Side-chain swaps in a nanobody against type II pantothenate kinase

The target was the type II pantothenate kinase of Oceanobacillus, an enzyme of coenzyme A synthesis. The site lay across neighbouring helices and their adjoining loops, mixing polar side chains, hydrophobic ones and accessible backbone. All structures and binding outcomes here were computed, not measured.

Target sequence: MQRIGIDAGGSLIKLAYVERERLHVKTYQYQEKDSIMNWLHMLAPQVHVYGTGGRWQDLSRIIRQSTETVEEFPAIVRGADYLLNKEVGSPKEYILVNIGTGTSIFHVDNGSFERVIGSGIGGGTWMGIGSLLTGNEKSFRELVELSAAGNHLQVDLLVKDIYGEQQAPLIQELTAANFGKLELLKASTHADQLHALTQLIGEVILSLASTVMQSKNVGKVVFIGSTIQGNKPLQDVLTSFQDMLAYEAIFLEMGAYAGAIGAMLE

Starting nanobody: QVQLVESGGGLVQPGGSLRLSCAASGFTLSDFKNIWVRQAPGKGPEWIAYIRGDRPRFRDDSTKGRFTISRDNAKNTLYLQMTSLKPEDTALYYCARTIWFDIRGYYRGPGTQVTVSS

Numbering runs sequentially along each chain, not by an antibody scheme. At the start, the binder's CDR3 loop laid Trp100 along the target helix spanning Ser207 to Gln214, while CDR2 reached target Asn217. From the framework, Trp47 and Arg59 met target Asp243. Each candidate was made from the best design so far, the incumbent.

The K33L/R55Y variant was predicted to engage the target about as strongly as the starting nanobody. Binder Lys33 had hydrogen-bonded to the backbone of target Leu245, which a leucine side chain cannot do. In a different pose, binder Tyr55 hydrogen-bonded to the target backbone at Asn217 and Gly219, whereas arginine had simply rested against Asn217. Gain and loss may have cancelled, and neither swap was kept.

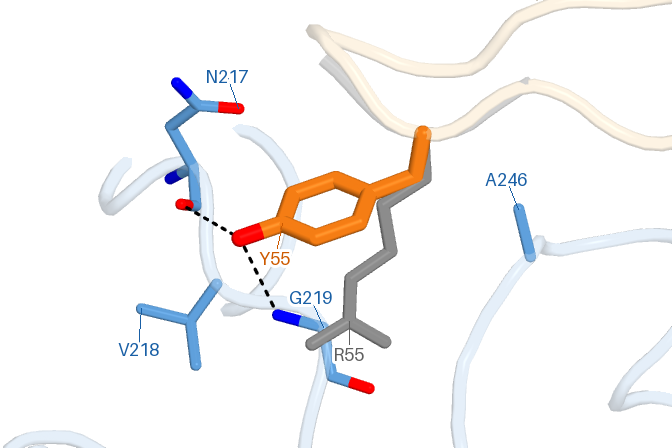
R55Y near target Asn217, Val218, Gly219 and Ala246, with the old binder laid onto the new pose, the old side chain gray, the new one orange and target residues blue. Each close-up shows one of several predicted models, with close polar atoms joined by dashes; the discussion ignores those that don't recur across predictions.

Introducing F101G increased the predicted affinity. Binder Phe101 had only grazed target Thr211, but glycine hydrogen-bonded to it through the backbone. Binder Ile103 also gained contact with target Glu203, although hydrogen bonds from binder Trp47 and Arg57 were lost. Removing a bulky, little-used ring probably let the main chain settle against the helix. This candidate became the incumbent.

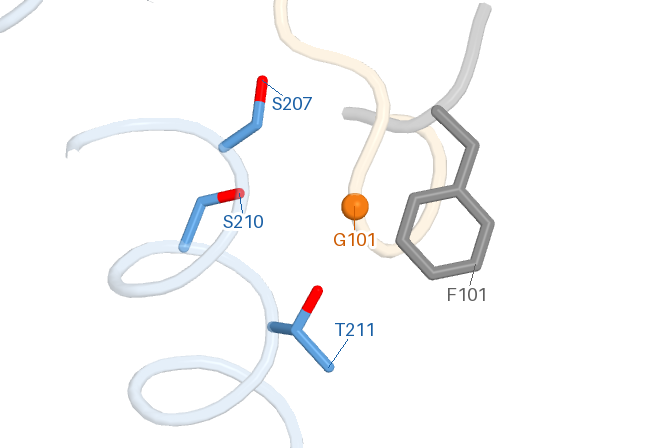
F101G beside target Ser207, Ser210 and Thr211.

R55Y/R59H/Y106M was predicted to be highly detrimental to binding relative to the incumbent. Binder Arg55 and Arg59 had formed salt bridges with target Glu93 and Asp243, and binder Tyr106 had hydrogen-bonded to the backbone of target Met244. The replacements were poorly suited to those roles, but the candidate could not be placed reliably, and no single swap could be blamed.

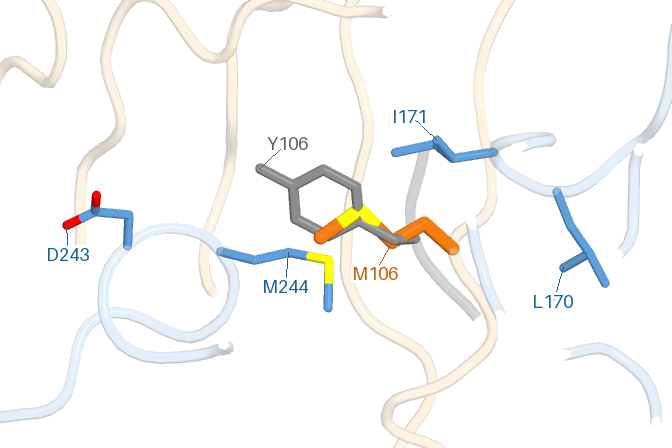
Y106M beside target Leu170, Ile171, Asp243 and Met244.

With T98Y, the binder was expected to grip the target far worse. Its compact Thr98 had sat against target Leu245. No trustworthy pose emerged for the tyrosine variant, so crowding by the large ring was only a plausible explanation.

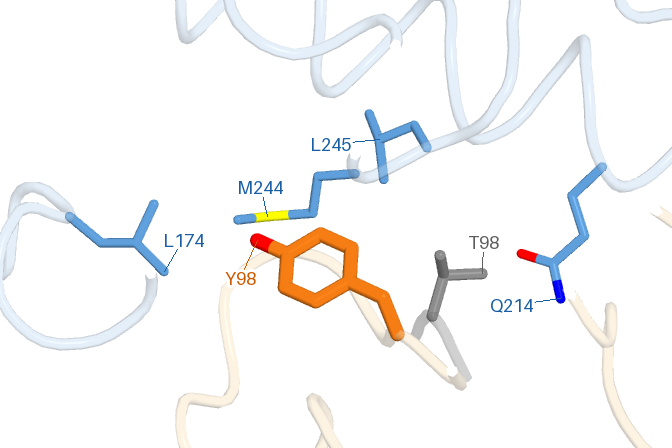
T98Y near target Leu174, Gln214, Met244 and Leu245.

R55Y/G101K, compared with the incumbent, was predicted to reduce affinity sharply. It removed the arginine paired with target Glu93 and the glycine bonded to target Thr211, and the resulting complex was too uncertain to interpret. A long lysine may have obstructed the loop's close approach, though its effect was not isolated.

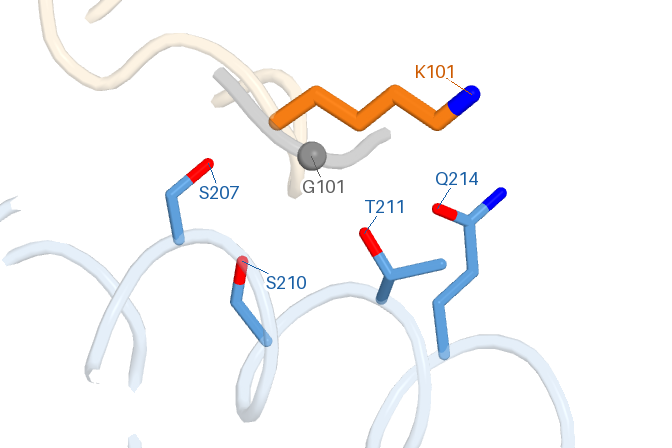
G101K beside target Ser207, Ser210, Thr211 and Gln214.

The T98V/W100A/I103L variant engaged the target far more strongly than the incumbent in the prediction. Binder Val98 kept threonine's contact with target Leu245, offering that hydrophobic neighbour a methyl in place of a hydroxyl. Binder Ala100 still touched target Gln214, though without tryptophan's hydrogen bond. Binder Leu103 retained target Glu203 and Phe241 from isoleucine's wider set of partners, and the backbone of binder Gly101 now bonded to target Ser210. A slimmer loop may have seated better, but the credit belonged to the swaps as a group. All three were carried forward.

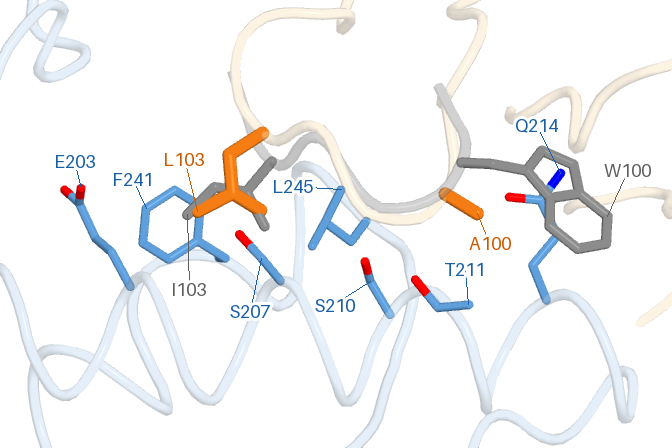
I103L and W100A among target Glu203, Ser210, Gln214, Phe241 and Leu245.

Introducing R55W/G101Y/L103G greatly decreased the computed affinity. The binder adopted another pose, with its Trp55 on target Ala187 and its Tyr101 at target Ala148, Gly150 and Asn151, away from the former partner Ser210. Binder Gly103 held no lasting contact where leucine had met target Glu203 and Phe241. The new contacts apparently did not repay the loss of the original fit.

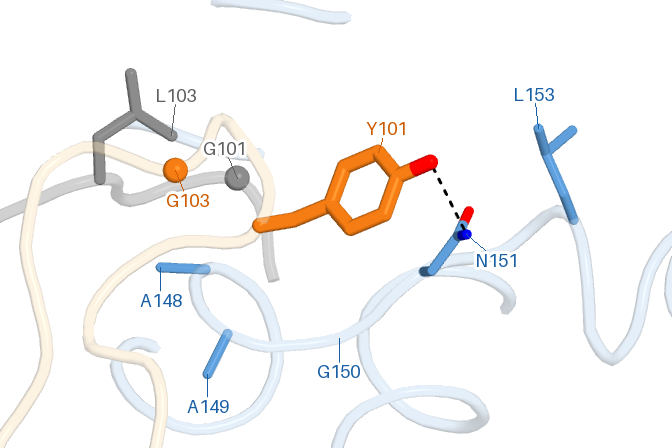
G101Y and L103G with target Ala148, Gly150 and Asn151, the old binder laid onto the new pose.

R55L/Y106P was computed to be very harmful to binding. Binder position 55 was marginal to the interface both before and after. Binder Pro106 kept tyrosine's contact with target Met244 but lost target Ile171. Proline's shorter reach and constrained backbone may have disturbed CDR3, even though the loop gained contacts with target Leu206 and Ser207.

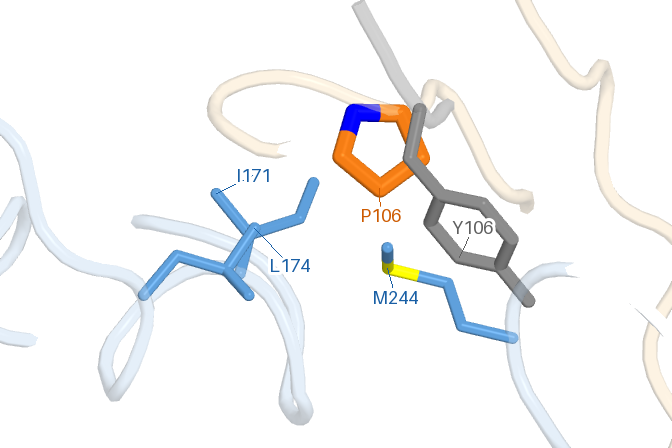
Y106P beside target Ile171, Leu174 and Met244.

With R52T/I99E, the modelled binder gripped the target better. Its Arg52 had leaned on target Asn217, whereas the shorter threonine lay against target Gln214. Binder Ile99 had scarcely reached that glutamine, and Glu99 found no consistent partner, so the contacts did not explain any contribution from it. Elsewhere, binder Arg104 gained contact with target Thr175. Both swaps entered the incumbent.

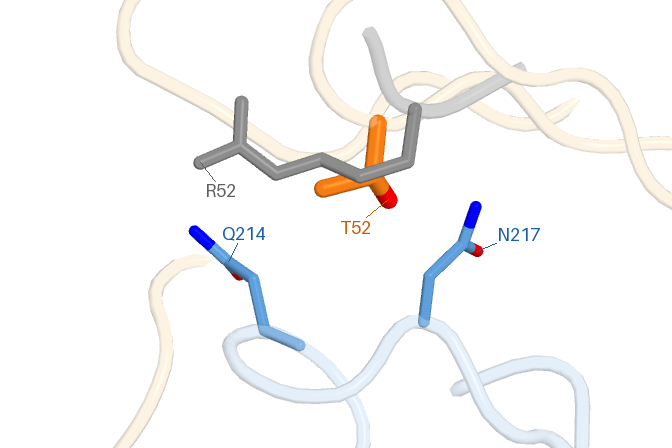
R52T beside target Gln214 and Asn217.

A100N, compared with this incumbent, was predicted to reduce affinity. Asparagine touched target Thr211 and Gln214 just as alanine had. However, binder Gly101 lost its hydrogen bond to target Ser210, and binder Leu103 left target Leu245. The larger side chain probably displaced its neighbours, at a cost that new CDR1 and CDR2 contacts did not cover.

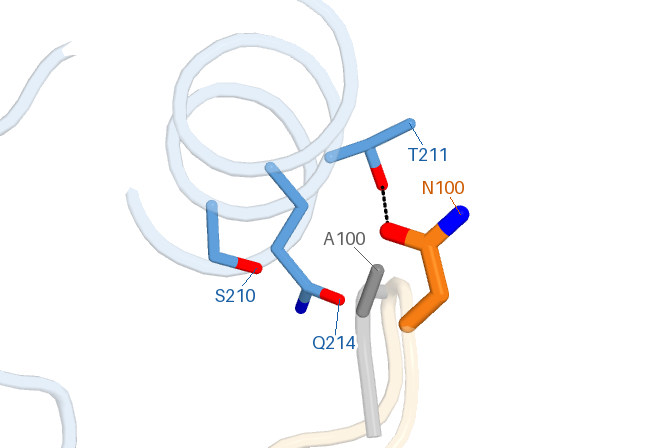
A100N beside target Ser210, Thr211 and Gln214.

The I35L/T52K/R59H variant was predicted to engage the target less strongly than the incumbent. Binder Ile35 had fitted against target Leu245 and Ala246, which leucine merely brushed, and binder His59 did not preserve arginine's salt bridge with target Asp243. These losses seemed to outweigh a new backbone hydrogen bond from binder Lys52 to target Asn217.

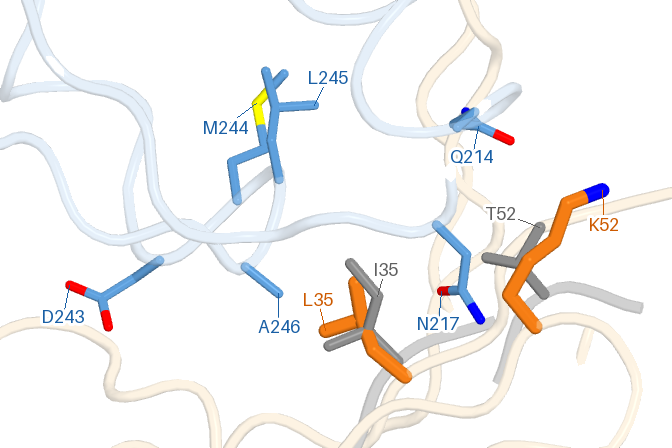
I35L and T52K near target Gln214, Asn217, Leu245 and Ala246.

Introducing T52K/R55K/A100W lowered the predicted affinity by a wide margin. Binder Lys52 added contact with target Asn217, while Lys55 largely gave up arginine's hold on it. Binder Trp100 kept target Gln214 but lost Thr211, and binder Leu103 again parted from target Leu245. The resemblance to A100N suggested that bulk at position 100 was part of the trouble.

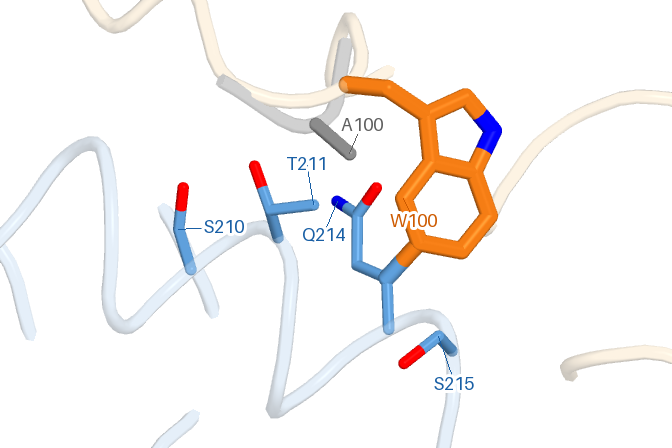
A100W beside target Ser210, Thr211, Gln214 and Ser215.

I35L/Y50N/V98Q was expected to be detrimental to binding. Binder Leu35 and Asn50 only skimmed target Ala246, where isoleucine and tyrosine had made firm contact, and binder Lys33 lost its hydrogen bond to that residue's backbone. Binder Gln98 still met target Leu245, but with a polar side chain. Poorer hydrophobic packing across this patch was a likely cause.

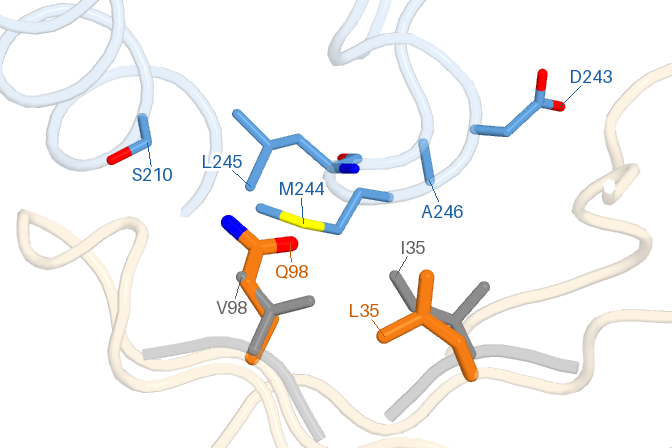
V98Q and I35L near target Met244, Leu245 and Ala246.

With L103E, the predicted grip was far worse. Binder Leu103 had nestled against target Glu203, Phe241 and Leu245. Glutamate there would put a negative charge beside another acid and two hydrophobic residues. Repulsion and the cost of shedding water were reasonable suspects, although no dependable pose was available to check them.

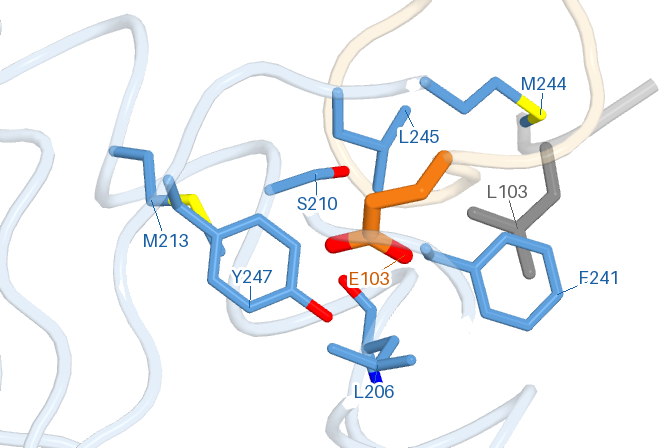
L103E laid onto the earlier design's pose, near target Leu206, Met213, Phe241 and Leu245.

T52A/G101D/R104F, compared with the incumbent, was predicted to reduce affinity severely. Binder Ala52 lost threonine's contact with target Gln214, and Asp101 lacked glycine's backbone bond to target Ser210, which passed to binder Ala100. Binder Phe104 kept target Ala176 but exchanged Thr175 for Val159. The result fitted a preference for glycine at 101 without isolating it, and the incumbent stayed.

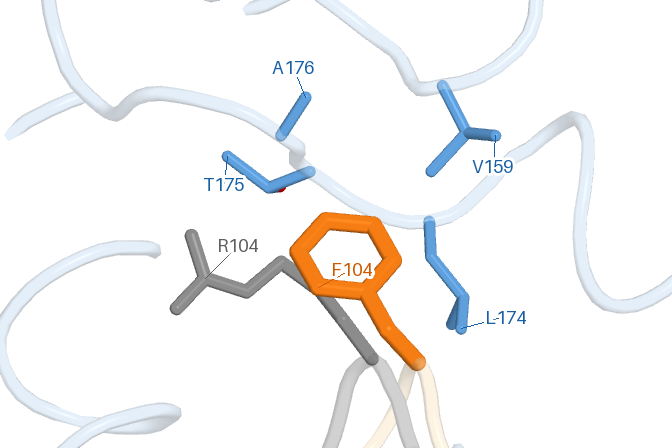
R104F beside target Val159, Leu174, Thr175 and Ala176.

The best design overall carried R52T/T98V/I99E/W100A/F101G/I103L. It was predicted to bind far better than the starting nanobody, through a confidently modelled interface.

Final nanobody: QVQLVESGGGLVQPGGSLRLSCAASGFTLSDFKNIWVRQAPGKGPEWIAYITGDRPRFRDDSTKGRFTISRDNAKNTLYLQMTSLKPEDTALYYCARVEAGDLRGYYRGPGTQVTVSS

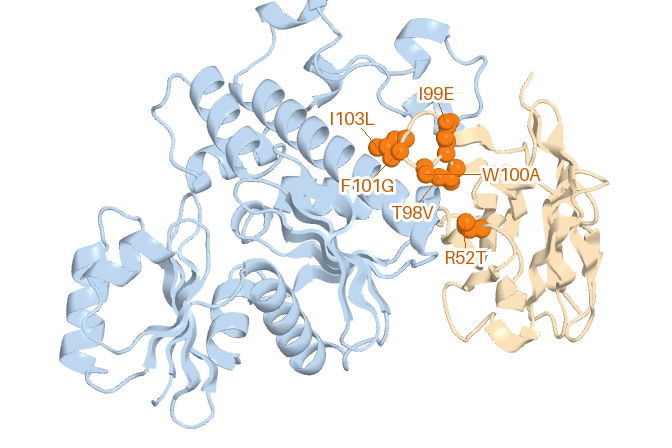
The whole final complex, with the target pale blue, the binder pale orange and the side chains that differ from the start as orange spheres.

The predictions favored a CDR3 with small residues against the target helix bearing Ser210, Thr211 and Gln214: alanine at binder position 100, and glycine at 101 bonding through its backbone. On either side they favored modest aliphatic side chains, with binder Val98 on target Leu245 and binder Leu103 on target Glu203, Phe241 and Leu245. Binder Thr52 and Glu99 were favored as a pair, although only the threonine held a steady contact.

Outside CDR3, the favored design kept Ile35, Trp47 and Tyr50 as hydrophobic cover for target Ala246. Its Lys33 and Arg57 hydrogen-bonded to target backbone, and its Arg59 supplied a positive charge for target Asp243. The clearest things to avoid, each shown by a single swap, were tyrosine at binder position 98, asparagine at 100, phenylalanine at 101 and glutamate at 103. Replacing binder Ile35, Tyr50, Arg59 or Tyr106 also went with weaker predicted binding, but was only ever tried alongside other swaps.